# Fitting a minibinder to L-ribulose-5-phosphate 3-epimerase

The target is L-ribulose-5-phosphate 3-epimerase from Bacillota, possibly just one domain of the enzyme. Its site consists of strands that pair with the fourth strand of a 77-residue minibinder, flanked by helices and loops bearing hydrophobic side chains.

Target sequence: MKQPIFGIYEKALPKAFSWKEKFALAKELGFQFIELSIDESDERLARLDWTRKEREEFWLMCAESGIRVPSICLSGHRRFPLGSSKQETREAGLVIMKKAIDLAADLGVRVIQLAGYDVYYEEKSVLTRACFIENLRLALDWAAEKQVVLAIEIMDDPFMSSITKYLRIKAELVTSPWLKVYPDIGNLSAWPENDVGFELAEGIAETAAIHLKDTLQVDGLFPGNLKKFLSVRAA

Starting binder: MKYTFYKAFYDEDDDKIKIKRKAYRYDDDDDDDDDSTYVIEEEDDLENEGLNEAYRVFKKHGLDDIRITADLDFYRI

A model of the two together, with the target as the first chain:
């Protein structure tokens, strides 16, 4: 009988743990996989430059533990967004994107979750949206060459606050089987205009996986339509 | 040091995805006489309306083997 496959995002495990300790804890807790983080910190961005030996060592730890790493959550684009109004920042974002695709291929990771914002620390505009789309188009060419899925996260950011918005952006691109959506149920449900059931049904063929973040516990209340600020921090 | 994790799981009896709170005591270099680490499972089965709705939709479309990734903060207690 088919049933969901349950895993944990690396950042939900103690930061001070070694990889060996993280794999052991995930296994002890009953998780089937860990999702690798490439966030905006220098420490996690540096993983994009792992040597072949370091990538092999990581892969061997996965094999030894029996814990899989099916996806990378790439949030380094918070600092170096693909839609930046600044050319040098967009170029850095593309370097990060290409390196993340290469890393995924080397580790046998088939899905990269992308941040669903054109910019994060900059003012949004028609230009930042256009830059994001053009650079996503290039990224999808790279992903196709390496057989890696790029799956856009539904965010606590108005650029990508719904699966409907994902579908609109997909319609502006050439059809690609390498572009999917990776909704966070907390973020999707936090926007009052969203009907979660409708959104998921409309995006069913496009959904790569589900993120479950900070919507589970808020001050003894059962979450449903949590405000985005509280659901991320209070749960 | 005590951590709390939230793990989604499939409840066959209710045909739902529920969330179980799991306590974990980690003691890396301390002098814990009993054990250095162990898991203390707390039986608080929690439900989330968004997750219930998501599972119902996926089950209706025959996609009930979707990956669910927990991104839940832990607390030191």
């Amino acid at each position: 009988m088919k049933q969901p496959i349950f895993g944990i995002y690396e950042k939900a495990l103690p930061k001070a743990f070694s990889w060996k300790e993280k794999f052991a804890l995930a296994k002890e807790l009953g998780f089937q996989f860990i999702e690798l983080s490439i966030d905006e910190s220098d420490e996690r961005l540096a993983r994009l430059d792992w040597t072949r030996k370091e990538r092999e060592e990581f892969w061997l730890m996965c094999a030894e533990s029996g814990i899989r790493v099916p996806s990378i959550c790439l949030s380094g684009h918070r600092r170096f967004p693909l839609g930046s109004s600044k050319q040098e920042t967009r170029e850095a974002g593309l370097v990060i994107m290409k390196k993340a695709i290469d890393l995924a291929a080397d580790l046998g990771v088939r899905v990269i979750q992308l941040a669903g914002y054109d910019v994060y620390y900059e003012e949004k505009s028609v230009l930042t949206r256009a830059c994001f789309i053009e650079n996503l188009r290039l990224a999808l060419d790279w992903a196709a060459e390496k057989q890696v899925v790029l799956a856009i996260e539904i965010m606590d950011d108005p650029f990508m606050s719904s699966i409907t918005k994902y579908l609109r952006i997909k319609a502006e691109l050439v059809t690609s089987p390498w572009l999917k959506v990776y909704p966070d149920i907390g973020n999707l449900s936090a926007w009052p205009e969203n009907d979660v059931g409708f959104e998921l049904a409309e995006g069913i063929a496009e959904t790569a996986a589900i993120h479950l973040k900070d919507t589970l516990q808020v001050d003894g209340l059962f979450p449903g339509n949590l405000k985005k600020f509280l659901s991320v921090r209070a749960a | 040091m005590k951590y709390t994790f939230y793990k989604a799981f499939y409840d066959e009896d209710d045909d739902k995805i529920k969330i179980k709170r799991k306590a974990y005591r980690y003691d890396d270099d301390d002098d814990d006489d009993d054990d250095s680490t162990y898991v203390i499972e707390e039986e608080d089965d929690l439900e989330n309306e968004g997750l219930n709705e998501a599972y119902r939709v996926f089950k209706k479309h025959g996609l009930d083997d979707i990956r669910i990734t927990a991104d839940l903060d832990f607390y030191r207690i």

All structures and binding effects here are computed rather than measured, so they may be mistaken. Residues belong to the binder unless marked as the target's.

## 1. K7L

Problem: What does leucine do in place of a first-strand lysine?

Solution: With K7L, predicted binding is weaker than at the start. Lys7 lies against target Leu29, Gly30 and Phe31, while leucine misses the glycine, perhaps for lack of reach.

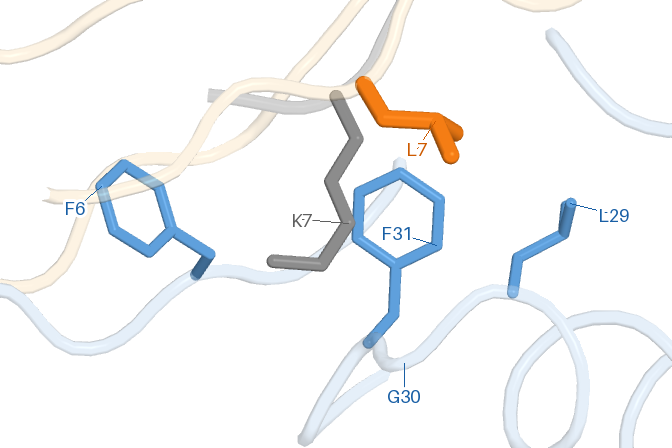
K7L, with the old side chain gray, the new one orange, and target Phe6, Leu29, Gly30 and Phe31 blue. Each close-up shows one of several predicted models, with close polar atoms joined by dashes; the text counts only contacts that most of the models share.

## 2. V57F/I68H/D71E

Problem: How do three larger interface side chains fare?

Solution: V57F/I68H/D71E greatly underperforms the start in silico. Originally, helical Val57 meets target Gly197, Leu200 and Ala201, strand residue Ile68 covers target Pro4 and Phe6, and Asp71 pairs backbones with target Leu212. Crowding is plausible, but the mutant cannot be placed reliably.

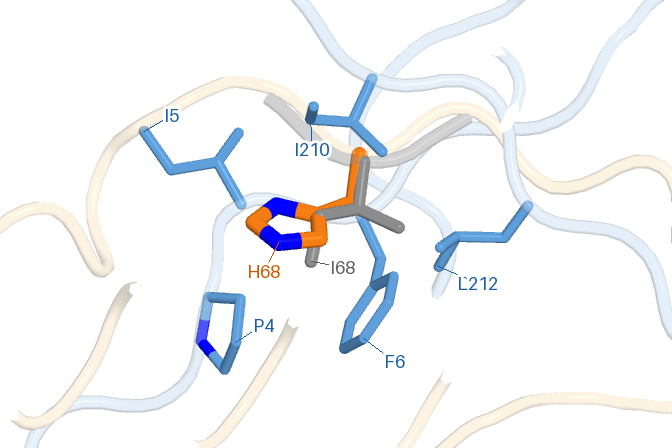
I68H near target Pro4, Ile5 and Phe6.

## 3. G50K

Problem: What happens when a helical glycine becomes lysine?

Solution: Predicted affinity increases with G50K, making this the best design so far. Gly50 only grazes target Ile185 and Val196, whereas Lys50 rests against target Ser189. Replacing flexible glycine may also steady the helix.

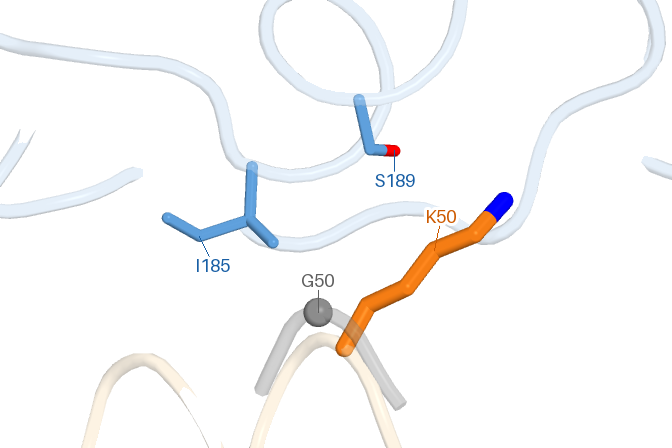
G50K beside target Ile185 and Ser189.

## 4. I17V/A54M/Y75S

Problem: What if one side chain grows while two shrink?

Solution: Predicted binding is much weaker for I17V/A54M/Y75S than for the G50K design. Helical Met54 adds target Leu200 and Ile210 to alanine's one partner, but Val17 loses target Pro4 and loop residue Ser75 loses target Ala12. The losses may outweigh the gain.

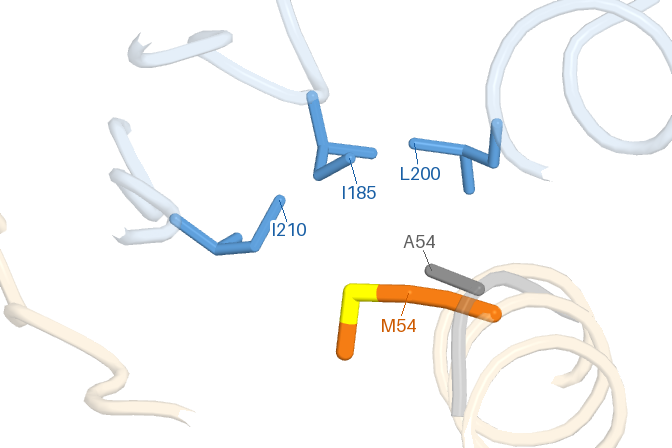
A54M among target Ile185, Leu200 and Ile210.

## 5. Y6D/T69E/D71T

Problem: Does the placement of acidic groups matter?

Solution: Y6D/T69E/D71T sharply decreases predicted affinity, and no dependable complex emerges. Fourth-strand Thr69 normally hydrogen-bonds to target Tyr182 beside target Glu35, which could repel a glutamate. Tyr6 and Asp71 also touch the target, so the cause remains uncertain.

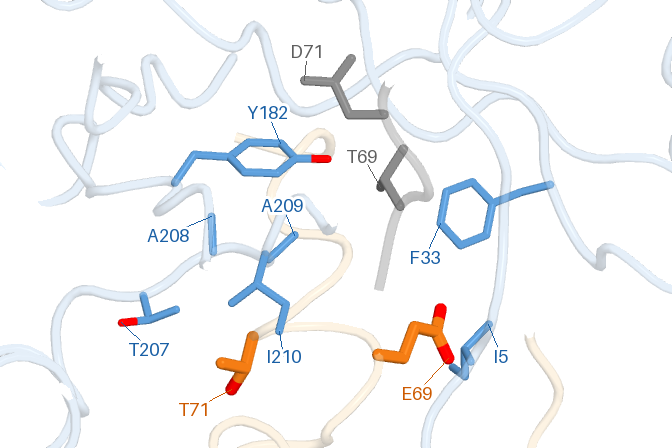
T69E/D71T overlaid on the earlier pose, with target Phe33, Tyr182 and Ile210.

## 6. D65E

Problem: How much difference does one methylene make in a loop?

Solution: D65E makes predicted binding far weaker. Asp65 sits against target Lys2, while glutamate merely brushes target Ile5. Lys22 also loses its hydrogen bond to target Leu29. Since charge is conserved, geometry probably matters here.

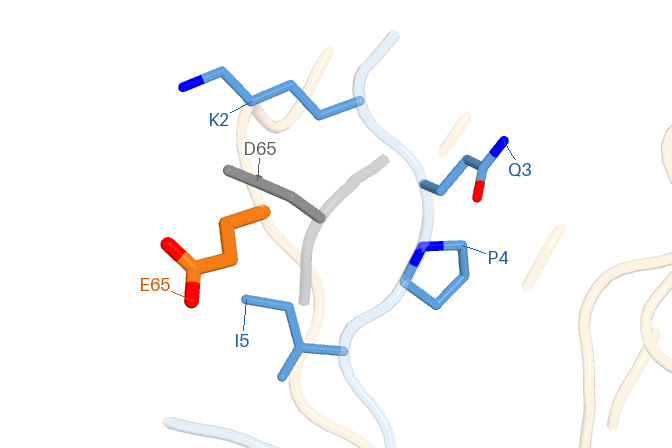
D65E alongside target Lys2 through Ile5.

## 7. T69K

Problem: What about a positive charge near target Glu35?

Solution: T69K underperforms in silico by a wide margin. Lysine keeps the backbone pairing, forms a salt bridge with target Glu35 and hydrogen-bonds to target Gln113 and His211, but loses threonine's bond to target Tyr182. Enclosing a long, charged side chain may cost more than these bonds repay.

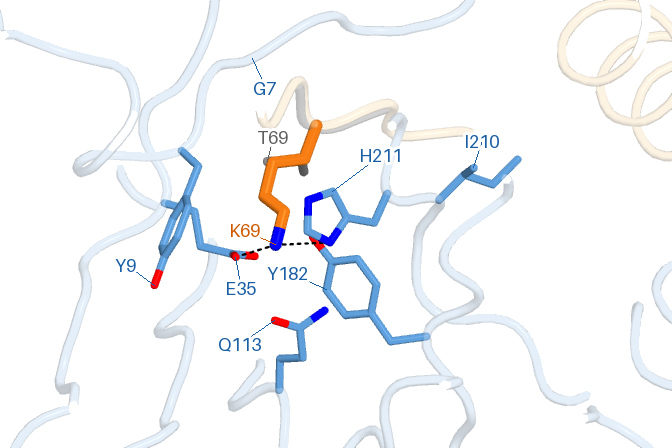
T69K amid target Glu35, Gln113, Tyr182 and His211.

## 8. E12D/I17V/D65N

Problem: What do three conservative mutations add up to?

Solution: Predicted affinity decreases steeply with E12D/I17V/D65N. Each sheds a contact: Asp12 with target Met1, Val17 with target Pro4, and Asn65 with target Lys2. Together they appear to loosen the hold on the target's N-terminus.

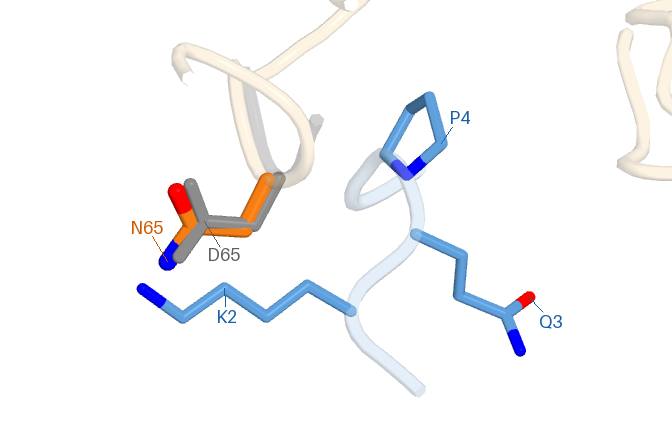
D65N near target Lys2, Gln3 and Pro4.

## 9. K7Y/F58T/R67I

Problem: What follows from reshaping side chains on two strands and the helix?

Solution: K7Y/F58T/R67I has much weaker predicted binding. Phe58 nestles among target Leu200, Ile204, Thr207 and Ile210, a mostly hydrophobic patch that threonine hardly reaches. Ile67 lacks arginine's contacts with target Ile5 and Ala209, and Tyr7 trades target Gly30 for target Leu29. Lost packing is a likely cause, though no mutation is isolated.

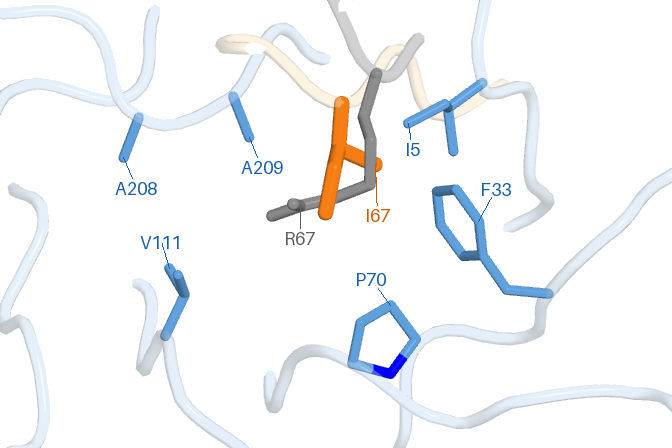
R67I with target Ile5, Phe33, Pro70 and Ala209.

## 10. Y10F/A54L/F58Y

Problem: What if two aromatics swap identities and an alanine grows?

Solution: In silico, Y10F/A54L/F58Y underperforms heavily. Phe10 keeps tyrosine's partners, but Leu54 leaves target Ile185 for target Leu200 and Ile210, which Tyr58 also touches. The pair may crowd each other, or the new hydroxyl may suit this oily patch poorly.

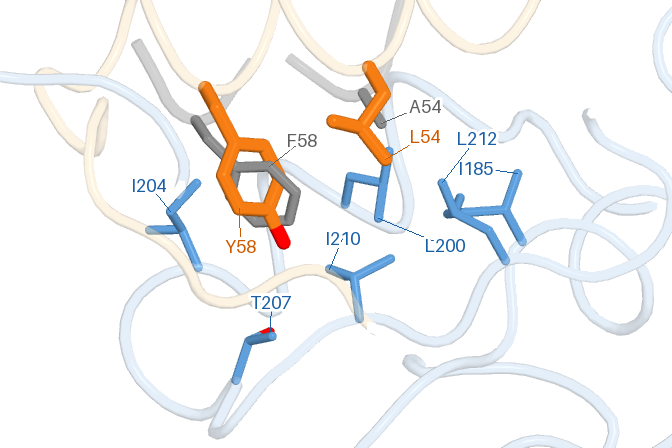
A54L/F58Y facing target Ile185, Leu200, Ile204 and Ile210.

## 11. H61L

Problem: How does leucine compare with histidine opposite target Ile204?

Solution: H61L greatly decreases predicted affinity. Both helical side chains touch that isoleucine, so local contacts do not explain the result. Farther away, Ile68 loses target Ile210 and Leu212.

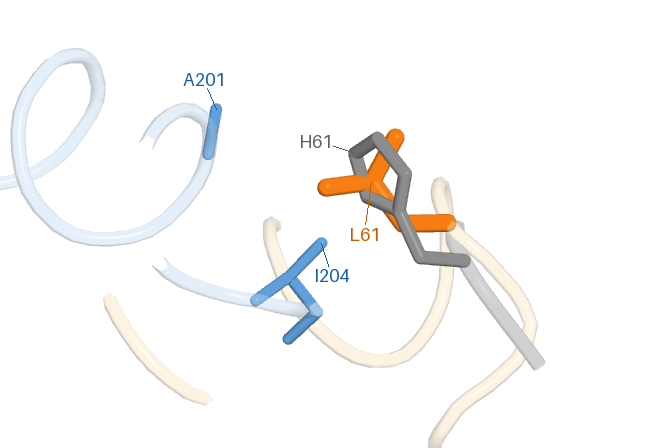
H61L beside target Ala201 and Ile204.

## 12. I17V

Problem: What does this second-strand mutation do alone?

Solution: Predicted binding is weaker with I17V. Isoleucine spans target Pro4 and Phe6, while valine, one carbon smaller, reaches only the phenylalanine. This probably contributes to the larger declines of mutants 4 and 8.

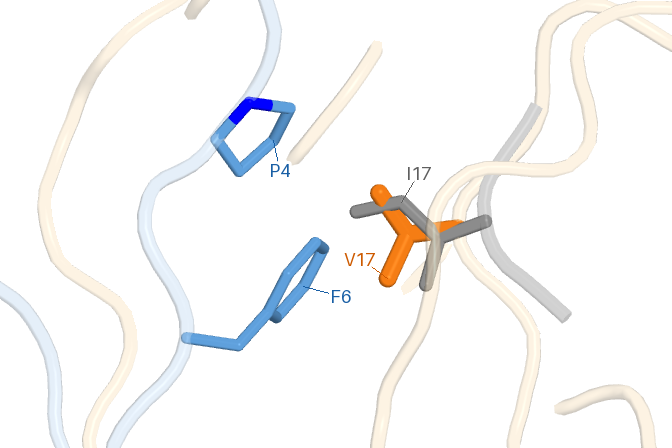
I17V next to target Pro4 and Phe6.

## 13. K50A/D71W/R76Q

Problem: What happens when three charged residues turn neutral?

Solution: K50A/D71W/R76Q leaves predicted affinity about unchanged, and the G50K design remains the best design so far. Trp71 removes a negative charge near target Glu153 and Asp184 and touches target Tyr9, Lys11, Ala12 and Lys213. Ala50 scarcely reaches target Ser189, and position 76 has no lasting contact either way. Gains and losses may cancel.

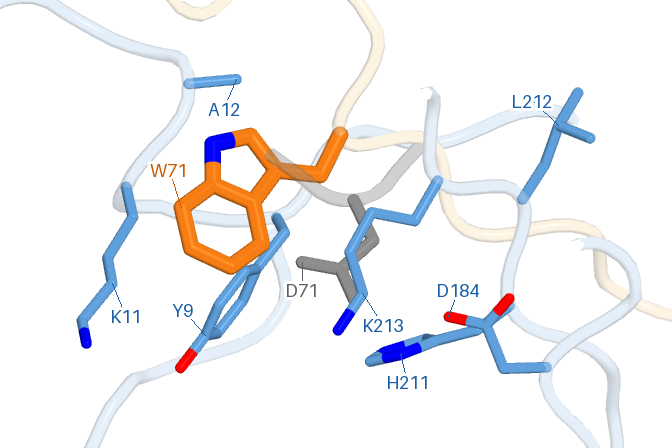
D71W with target Tyr9, Lys11, Ala12, Asp184 and Lys213.

## 14. D33S/Y38H/F74Y

Problem: What comes of mutating positions with little or no target contact?

Solution: D33S/Y38H/F74Y outperforms the G50K design in silico and becomes the best design so far. Unlike tyrosine, third-strand His38 hydrogen-bonds to target Glu28. In the loops, Ser33 stays unengaged, and Tyr74 skims target Leu230 instead of target Ser231. The new bond may help, but the three effects cannot be separated.

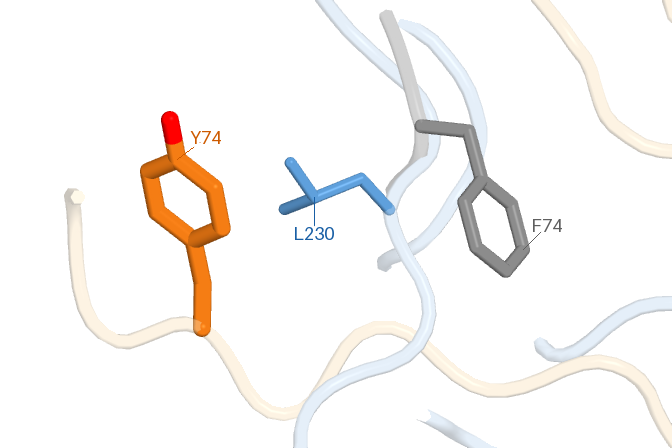
F74Y near target Leu230, with the old binder overlaid on the new pose.

## 15. I66R

Problem: How does arginine fare just before the fourth strand?

Solution: I66R gives far weaker predicted binding than mutant 14. Backbone pairing with target Ile5 survives, but packing against target Ala209 gives way to a hydrogen bond to the backbone of target Thr207. A nonpolar side chain seems better suited here.

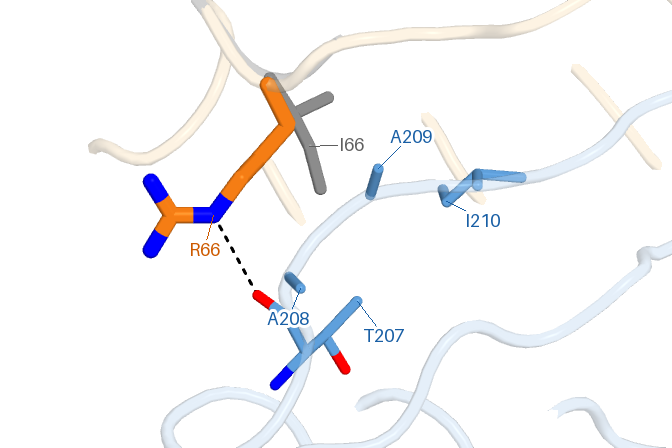
I66R alongside target Thr207 through Ile210.

## 16. Y3L/L72I/I77V

Problem: What do aliphatic replacements near the binder's ends do?

Solution: Predicted affinity decreases with Y3L/L72I/I77V. Leu3 keeps target Pro14 but loses target Phe17, perhaps for want of a ring. Ile72 shifts from target Ala12 to target Lys11, and Val77 gives up a faint contact with target Leu230. Any of these could contribute.

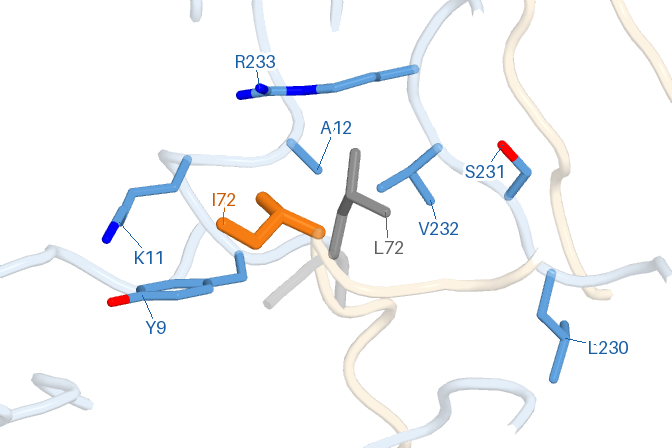
L72I near target Lys11, Ala12 and Leu230.

## What the target wants

The best design overall is mutant 14, carrying G50K/D33S/Y38H/F74Y, with much stronger predicted binding than the start.

Final binder: MKYTFYKAFYDEDDDKIKIKRKAYRYDDDDDDSDDSTHVIEEEDDLENEKLNEAYRVFKKHGLDDIRITADLDYYRI

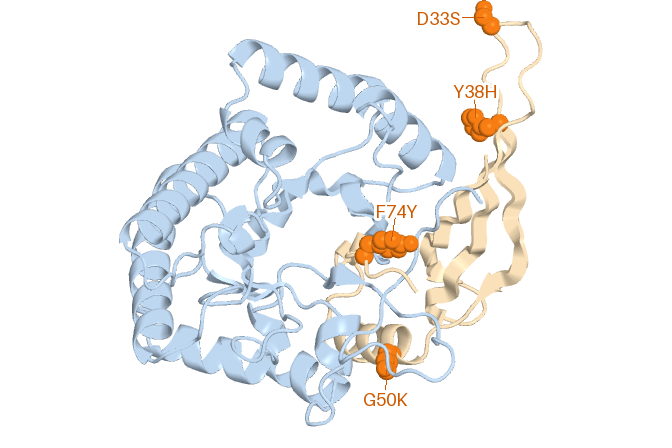
The final complex, with the target pale blue, the binder pale orange and side chains changed from the start as orange spheres.

The predictions favor a binder whose residues 66 to 71 pair backbones with the target's strands, with small, polar Thr69 bonding to target Tyr182. Around this core they favor hydrophobic packing: Ile17 and Ile68 on target Pro4 and Phe6, Ile66 on target Ala209, and Val57 and Phe58 around target Leu200. Toward the edges they prefer Lys7, Lys50, His61 and Asp65, and possibly a hydrogen-bond donor at position 38.

They disfavor long, charged side chains at positions 66 and 69, shortening Ile17 and lengthening Asp65. Even a new salt bridge or hydrogen bond can accompany weaker predicted binding when it displaces an existing fit.